Engineer: The target is an HNH domain-containing protein from metagenomes, possibly just one domain of it: MKQSELKRRAPLKAKPQKRKSPKRDPLDDLFSEYVRRRALARVGGCERCLTKKYDTTREDGTTRPAYMQLQCSHFIGRNAHVVRWDEDNAAGLCGGCHQYLEHNPDEHQAWFLGHLGQATYDMLQARRRLGVKPDRNALGIYYKVQIALLKEGN

The starting design is a 66-residue minibinder: MTLQEKVDRASSVEEAVRIFERAIERASPADRPGIGKEAARYLVSKKGIDDPTLPERLVRVARKAQ

Predicted structure:
């Protein structure tokens, strides 16, 4: 009558559900789609290197939209929730530019300052410092509207 | 009076939206997107807006700013 299966309690290595990422936040998905679609509308591709991105066709004949080749790259890290979904705090970048800026902090700051311009950069930093809690419901509505408008224009 | 001061004095969300729309109309084309962004930020940050017209107001200001 011993319960000697403590070692077995560890989910078998067969338990592949080690979710290390936080729960999916639908607002993150909307924000990322907006930022990447916005990059296409602005410059047709990566906002840093200007490499163009185009729709592609999958083997089953369906379209893979061009924005899927871009990544949503934050300037102020995602842990700063006040500005996590702030449209001035991110750019649509290819994977190479996204990774490069993350490994080069001085260039990351300089690029975003040049990209935003001094006034917009200063206002973003002011909003971070002010600390007003984001209204997640209103932001969800906002990014749904913005995505719809971007799709209209394309 | 600055645009922000006029908006701060607005007695309703609709009045604030009209203040933004007039500012967009008077702005150069280059300045319109920035004002449109500020109008959207106002609408998103206004606490207590449980307003079913929020999507329509966002579309109004975005199209005006185009």
């Amino acid at each position: 009558m011993k319960q000697s299966e403590l070692k077995r309690r560890a989910p078998l290595k067969a338990k592949p559900q080690k979710r290390k990422s936080p729960k999916r936040d639908p607002l993150d998905d909307l924000f990322s789609e907006y930022v990447r679609r916005r990059a296409l509308a602005r410059v047709g591709g990566c906002e840093r290197c200007l490499t163009k991105k185009y729709d592609t066709t999958r083997e089953d004949g369906t379209t893979r939209p061009a924005y899927m080749q871009l990544q949503c790259s934050h300037f102020i890290g995602r842990n700063a929730h006040v500005v996590r979904w702030d449209e001035d705090n991110a750019a649509g970048l290819c994977g190479g530019c996204h990774q490069y800026l993350e490994h080069n902090p001085d260039e990351h700051q300089a690029w975003f300052l040049g990209h935003l311009g001094q006034a917009t950069y200063d206002m973003l930093q002011a909003r971070r410092r002010l600390g007003v809690k984001p209204d997640r419901n209103a932001l969800g509505i906002y990014y749904k509207v913005q995505i719809a408008l971007l799709k209209e224009g394309n | 009076m600055t645009l922000q001061e006029k908006v701060d004095r607005a007695s309703s969300v609709e009045e604030a939206v009209r203040i933004f729309e007039r500012a967009i109309e008077r702005a150069s084309p280059a300045d319109r997107p920035g004002i449109g962004k500020e109008a959207a930020r106002y609408l998103v940050s206004k606490k207590g807006i449980d307003d079913p017209t929020l999507p329509e107001r966002l579309v109004r200001v975005a199209r005006k700013a185009q």

How does it sit?

Analyst: It binds through its third and fourth helices in the model. Every structure and binding effect described here is computed, not measured.

On binder helix 3, Lys37 lies against target Glu87 and forms a salt bridge with Asp88. Binder Arg41 bridges to Asp86 and Asp88 while resting against the target's like-charged Arg127. Binder Ala40 meets target Tyr142, and Val44 covers Ala138, Leu139 and Tyr142.

On binder helix 4, Leu54, Pro55 and Leu58 gather around target Ile141, with Leu54 also reaching Ala138, and Leu58 reaching Tyr142 and Val145. Binder Arg63 lies along target Leu149 and pairs with Glu152. This design is the first parent, and each variant is compared with the parent of the moment.

Engineer: True or false: V59L with A62F, both on helix 4, would cost the binder some of its binding.

Analyst: True, and the predicted loss is large. Binder Val59 only grazes target Val145, and Ala62 grazes Gln146 and Leu149. Both larger replacements press against Val145 and Leu149, and Phe62 adds Tyr142, but binder Arg41 stops resting on target Arg127. The extra bulk may shift the binder, so more local hydrophobic contact need not mean a better fit.

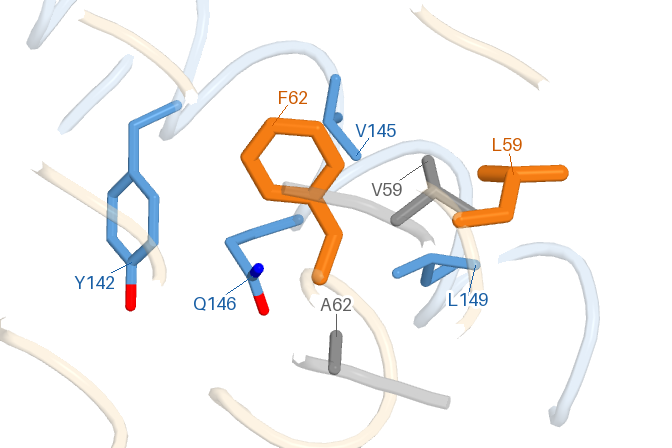
A62F and V59L near target Tyr142, Val145, Gln146 and Leu149, with old side chains gray, new ones orange and target residues blue. In every panel, a dashed line is a polar contact in that particular model; only those that persist from model to model count as bonds in the text.

Engineer: Could K37R on helix 3 and L54F on helix 4 weaken the interaction?

Analyst: Yes, they are predicted to weaken it greatly. No reliable bound arrangement emerges to compare with Lys37 at target Glu87 and Asp88, or Leu54 at Ala138 and Ile141. Arginine keeps the charge and phenylalanine stays hydrophobic, so shape may be the trouble, at either position.

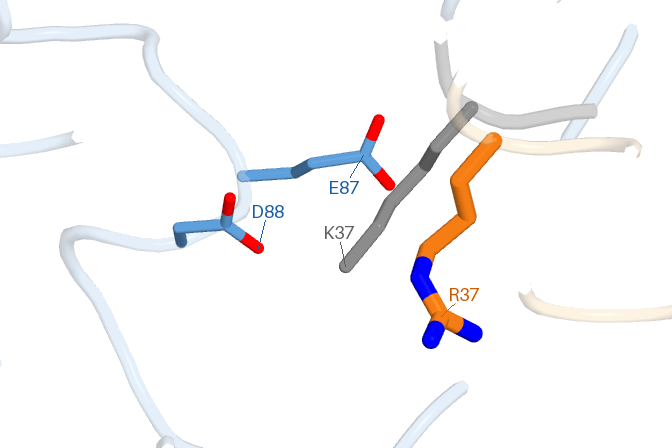
K37R beside target Glu87 and Asp88.

Engineer: Which better describes the variant with L54V and A62Q on helix 4: a stronger binder than the parent, or a weaker one?

Analyst: A much weaker one, by prediction. The shorter Val54 leaves target Ala138 and only brushes Ile141, which binder Ile49 now contacts. Gln62 hydrogen-bonds to target Gln146 and leans on Leu149. Meanwhile binder Arg41 loses its salt bridges to Asp86 and Asp88 and its contact with Arg127, which probably outweighs those gains.

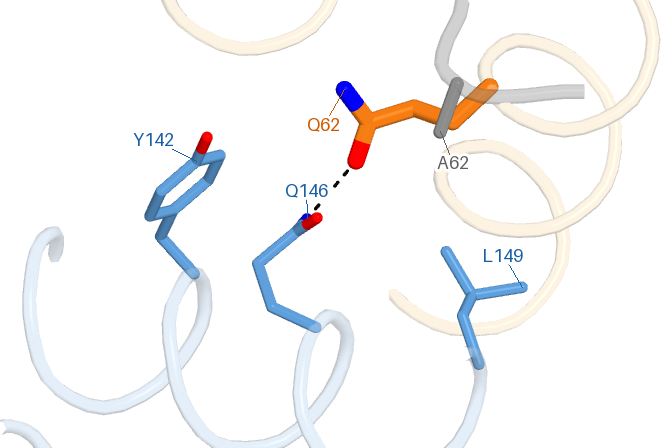
A62Q with target Tyr142, Gln146 and Leu149.

Engineer: True or false: S28P in a loop and A40G on helix 3 would cost some binding.

Analyst: False; the variant gains predicted binding. Position 28 has no lasting target contact before or after, though proline may stiffen the loop. Gly40 has only a faint touch on target Tyr142, where alanine sat firmly, and binder Lys37 now lies against Asp88 as well as pairing with it. Dropping the methyl group may let helix 3 settle closer, but neither swap can be credited alone. Both carry forward into the new parent.

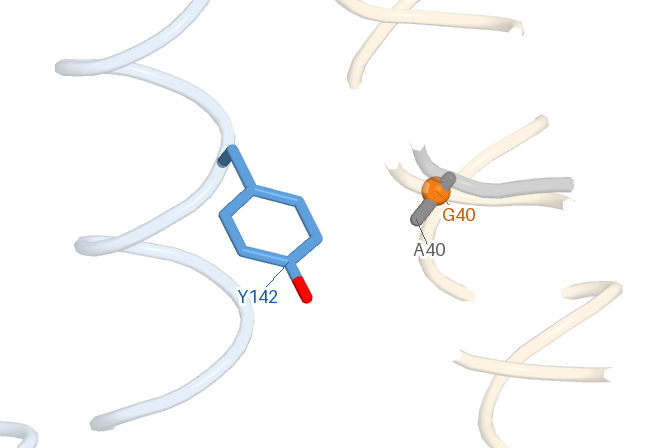
A40G next to target Tyr142.

Engineer: Could A62L and R63H, neighbors on helix 4, weaken the interaction?

Analyst: Unlikely; modelled binding stays similar. Leu62 makes firm contact with target Tyr142 and Gln146, where alanine's contacts were slight. His63 keeps arginine's place on Leu149 but lacks the salt bridge to Glu152. Either a gain offsets a loss or neither matters much. The parent stays.

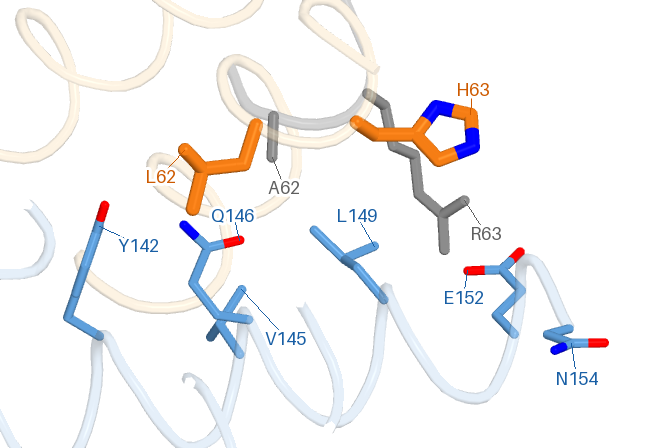
A62L and R63H among target Tyr142, Gln146, Leu149 and Glu152.

Engineer: Is the variant with L54F and R63N, both on helix 4, stronger than the parent or weaker?

Analyst: Far weaker in the prediction, with no dependable docking. A rigid ring replaces the leucine against target Ala138 and Ile141. The short, neutral asparagine cannot form arginine's salt bridge to Glu152 and offers less chain to lay along Leu149. Either could contribute.

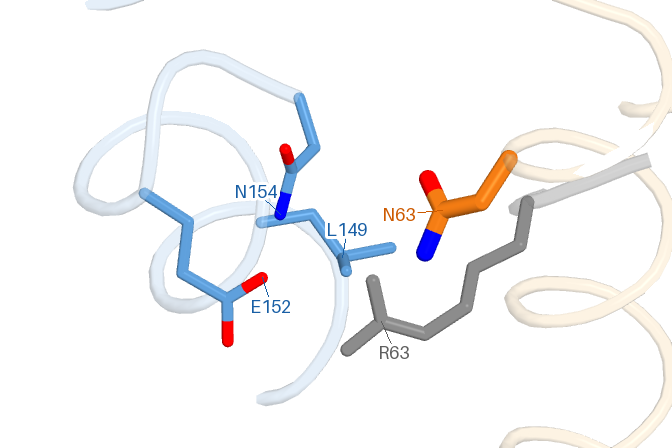
R63N near target Leu149 and Glu152, with the variant laid onto the parent's pose.

Engineer: True or false: R41E on helix 3 with R63L on helix 4 would cost some binding.

Analyst: True; predicted binding falls sharply, and the binder's placement becomes uncertain. Glu41 would put a negative charge where arginine pairs with target Asp86 and Asp88, so repulsion is a likely cause. Leu63 also gives up the charge that pairs with Glu152.

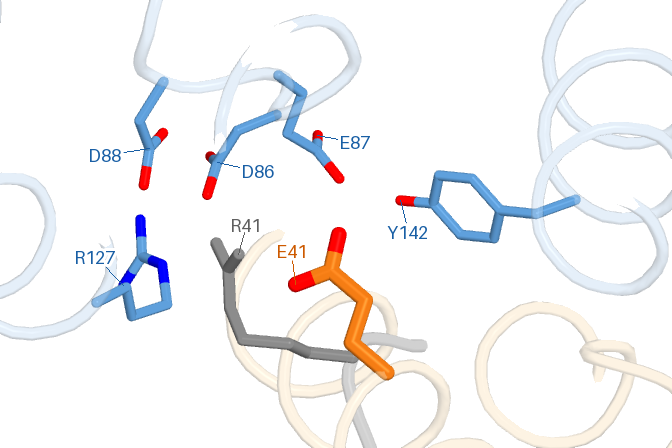
R41E by target Asp86, Glu87, Asp88 and Arg127, with the variant overlaid on the parent's pose.

Engineer: Could L54F on helix 4 and Q66F at the binder's tail weaken the interaction?

Analyst: Yes, a large weakening is expected. Phe54 keeps leucine's contacts with target Ala138 and Ile141, but binder Val44 comes off Ala138. Position 66 trades a light touch on Leu149 for one on Gln146. The ring at 54 may be crowding out Val44. That fits the other poor L54F variants, although each has a second swap.

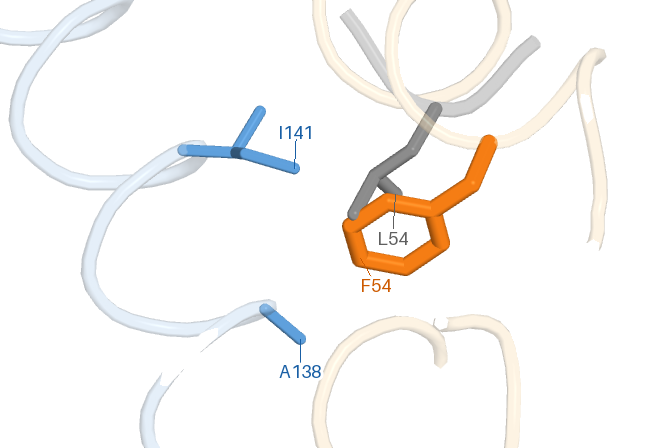
L54F beside target Ala138 and Ile141.

Engineer: Which describes the variant with G40H and R41K on helix 3, stronger or weaker?

Analyst: Much weaker, as computed, and no trustworthy complex forms. Histidine adds a ring where glycine just skims target Tyr142, and there may be no room for it. Lysine keeps the positive charge but lacks arginine's broad guanidinium group, which suits bridging both Asp86 and Asp88. The two effects can't be separated.

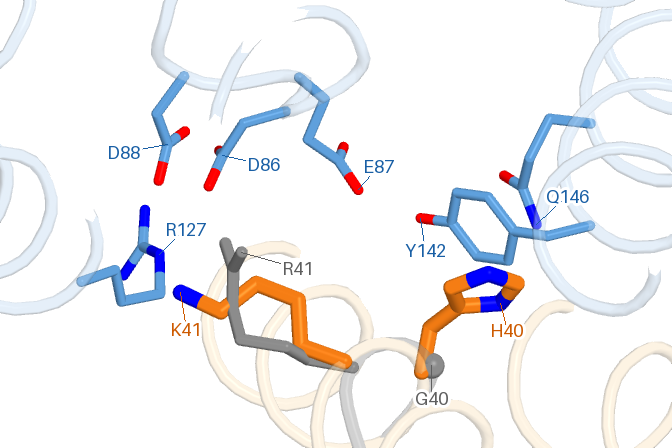
R41K and G40H near target Asp86, Asp88, Arg127 and Tyr142, with the variant placed on the parent's pose.

Engineer: True or false: P52E and P55E on helix 4 would cost some binding.

Analyst: False; binding is predicted to improve. Position 52 makes no sustained target contact either way. Glu55 rests on target Ile141 as proline did, and binder Asp51 now joins it there. Neither glutamate forms a salt bridge with the target. Proline lacks the backbone hydrogen that helices use for bonding, so replacing these two may let the start of helix 4 seat better. Both swaps enter the new parent.

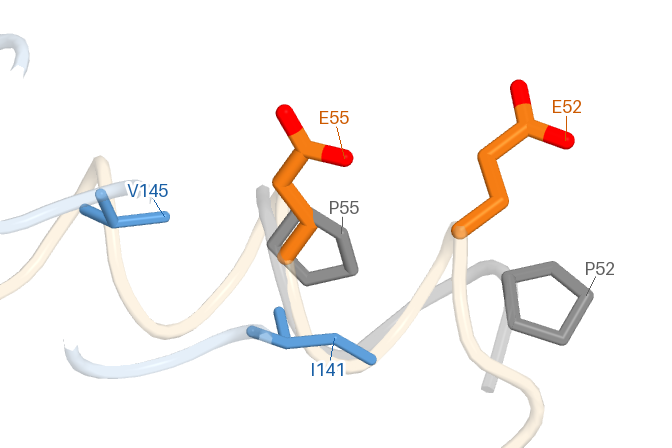
P55E and P52E with target Ile141 and Val145.

Engineer: Could L58M and A62S on helix 4 weaken the interaction?

Analyst: Unlikely; the prediction is about level. Met58, hydrophobic like leucine, covers the same target Ile141, Tyr142 and Val145. Ser62 hydrogen-bonds to Gln146, and binder Gln66 to the backbone of Leu149. In exchange, binder Leu54 slips off Ile141 and Arg63 off Leu149. The changes seem to cancel, and neither swap is kept.

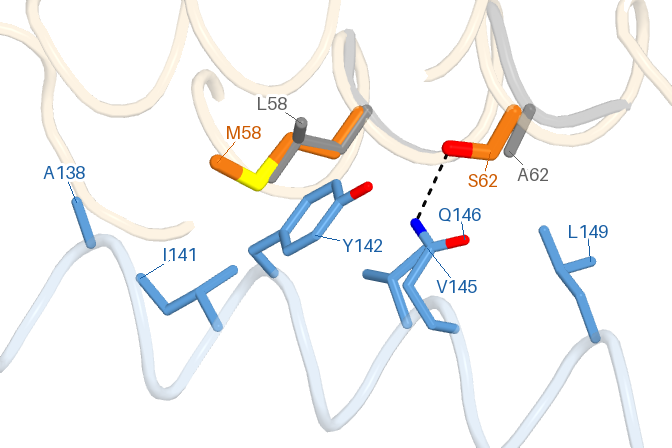
L58M and A62S facing target Ile141, Tyr142, Val145 and Gln146.

Engineer: Is the variant with Q4R on helix 1 and I19V on helix 2 stronger or weaker?

Analyst: Neither; it is predicted to bind about equally. These positions have no steady contact with the target in either form, so the added charge and smaller side chain presumably go unfelt at the interface. The parent is unchanged.

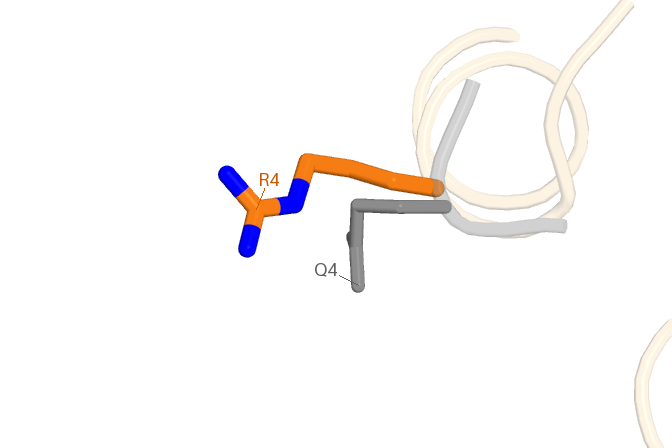
Q4R, with no target residue close enough to be drawn.

Engineer: True or false: L54A with L58Q on helix 4 would cost some binding.

Analyst: True, a great deal is lost in the model, which can no longer place the binder convincingly. In the parent these leucines cover target Ala138, Ile141, Tyr142 and Val145. Alanine removes most of one side chain and glutamine makes the other polar, probably leaving that hydrophobic surface poorly buried.

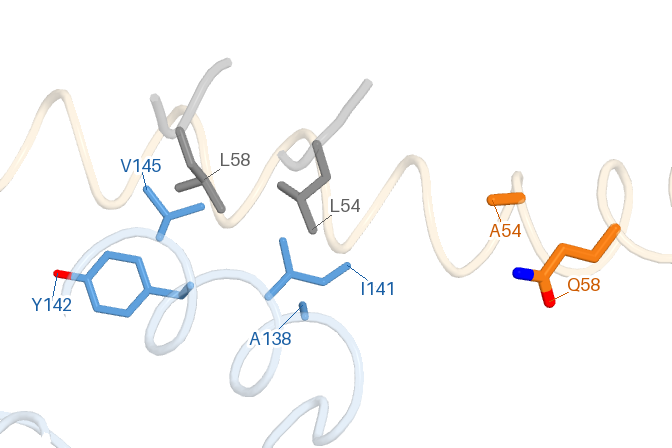
L58Q and L54A by target Ala138, Ile141, Tyr142 and Val145, with the variant superimposed on the parent's pose.

Engineer: Could K37D on helix 3 and Q66F at the tail weaken the interaction?

Analyst: Yes, severely by prediction, with no settled binding mode. Lys37 lies against target Glu87 and Asp88 and pairs with the latter, whereas aspartate would likely be repelled by both. Gln66 only brushes Leu149, making the charge reversal the likelier culprit, though it isn't isolated.

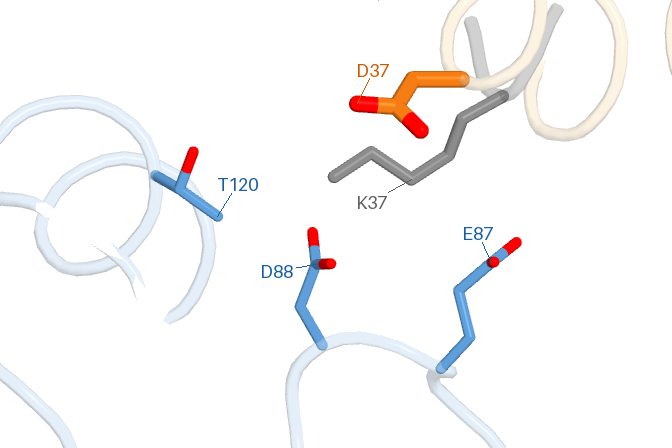
K37D near target Glu87, Asp88 and Thr120, with the variant laid onto the parent's pose.

Engineer: Which describes the variant with R41D on helix 3 and L54W on helix 4, stronger or weaker?

Analyst: Far weaker, the prediction says, and its position on the target is unresolved. Asp41 would face target Asp86 and Asp88 with like charge instead of salt bridges. Tryptophan may also be too bulky for leucine's place against Ala138 and Ile141.

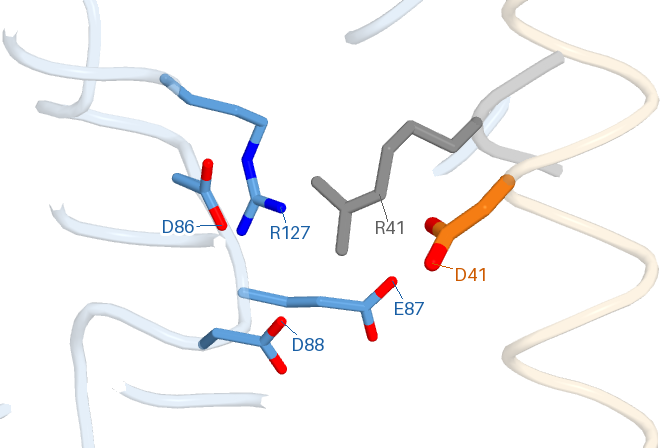
R41D with target Asp86, Glu87, Asp88 and Arg127.

Engineer: True or false: K37E on helix 3 and A62T on helix 4 would cost some binding.

Analyst: True; the computed loss is large, and no credible docking remains. Glutamate at 37, like aspartate, sets an acid against target Glu87 and Asp88, so its extra length seems no remedy. Threonine, replacing the alanine near Gln146 and Leu149, branches close to the backbone, which helices tend to disfavor. Its share is unknown.

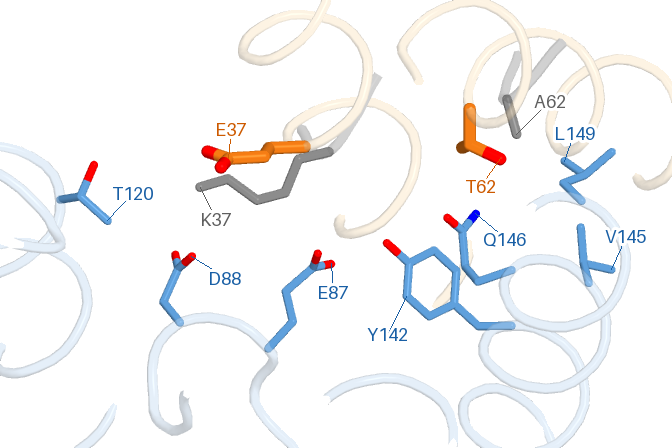
K37E and A62T near target Glu87, Asp88, Gln146 and Leu149, with the variant overlaid on the parent's pose.

Engineer: Could A62V and R63L on helix 4 weaken the interaction?

Analyst: Yes, predicted binding drops steeply, leaving no reliable contacts to inspect. Leu63 cannot pair with target Glu152, but the His63 variant holds up without that bridge, so its loss is an incomplete explanation. Valine's branching may fit badly near Gln146 and Leu149, at a position that accepts leucine and serine in other variants.

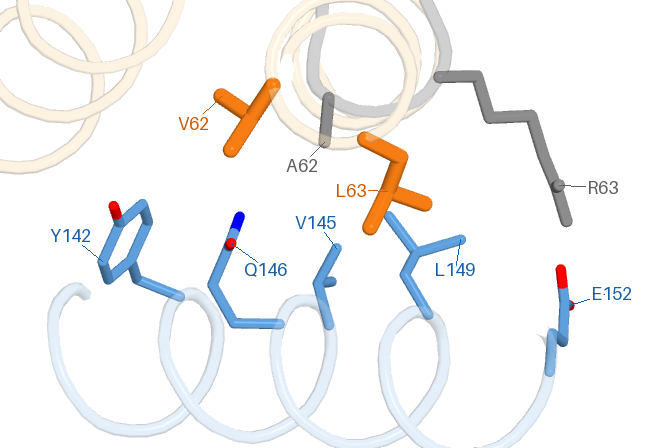
R63L and A62V by target Gln146, Leu149 and Glu152, with the variant placed on the parent's pose.

Engineer: Is the variant with R22E on helix 2 and R63K on helix 4 stronger or weaker?

Analyst: Neither; modelled binding is equivalent. Position 22 has no stable target contact with either charge. Lys63 lies along target Leu149 as arginine does, without the Glu152 salt bridge, which again suggests that bridge is dispensable. The parent stands.

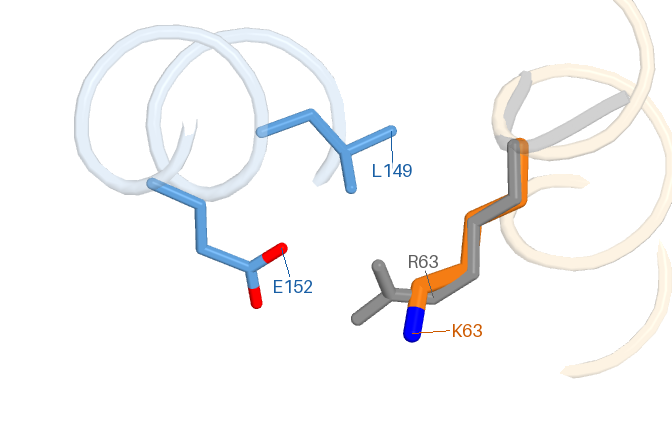
R63K beside target Leu149 and Glu152.

Engineer: True or false: D51E and L54R on helix 4 would cost some binding.

Analyst: False; predicted binding is retained at about the same level. Glu51 keeps aspartate's hydrogen bond to target Asn137 and its contact with Ile141, and now also lies against Asn137. Arg54 holds Ala138 but lets go of Ile141. Its flexible chain may adapt where rings or shorter residues cannot, or Glu51 may compensate. Neither swap is adopted.

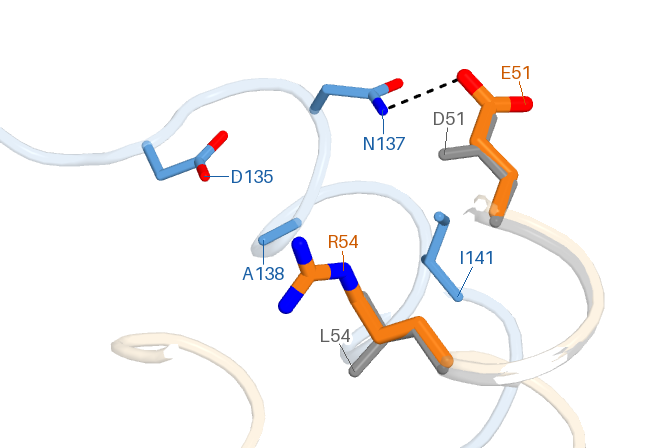
D51E and L54R with target Asp135, Asn137, Ala138 and Ile141.

Engineer: Which design comes out best overall?

Analyst: The one carrying S28P, A40G, P52E and P55E, predicted to bind far better than the start, with a confidently modelled interface. Its sequence is: MTLQEKVDRASSVEEAVRIFERAIERAPPADRPGIGKEAGRYLVSKKGIDDETLEERLVRVARKAQ

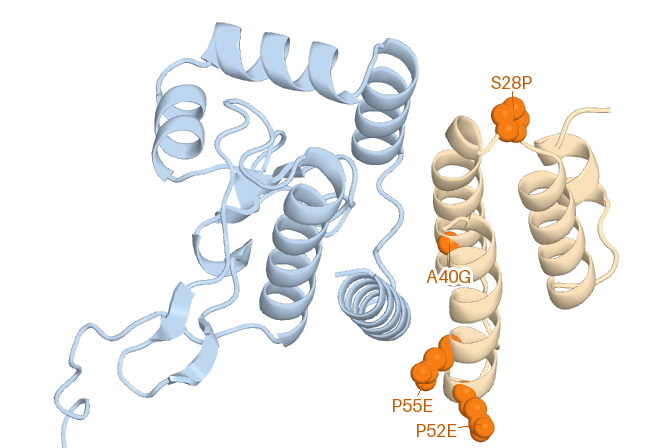
The whole final complex, with the target pale blue, the binder pale orange and side chains that differ from the start as orange spheres.

Engineer: What does this target want from a binder?

Analyst: The predictions favor positive charges facing its acidic loop, Asp86 to Asp88, specifically binder Lys37 and Arg41. Every variant with an acid at either position fares far worse, as do those exchanging lysine and arginine, though always alongside another swap.

On the target helix, they favor medium hydrophobic side chains over Ala138, Leu139, Ile141, Tyr142 and Val145, supplied by binder Val44, Leu54, Leu58 and Val59. Methionine is tolerated at 58, and arginine at 54 alongside Glu51. At the edges, an acid at 51 hydrogen-bonds to target Asn137, and arginine, lysine or histidine at 63 covers Leu149, with the Glu152 bridge apparently optional.

The predicted gains come with glycine at 40, paired with Pro28, and with glutamates replacing the prolines early in helix 4. Judging from paired swaps, the things to avoid are bulk at 40, aromatic or shortened side chains at 54, a polar residue at 58, phenylalanine, glutamine, valine or threonine at 62, and leucine or asparagine at 63.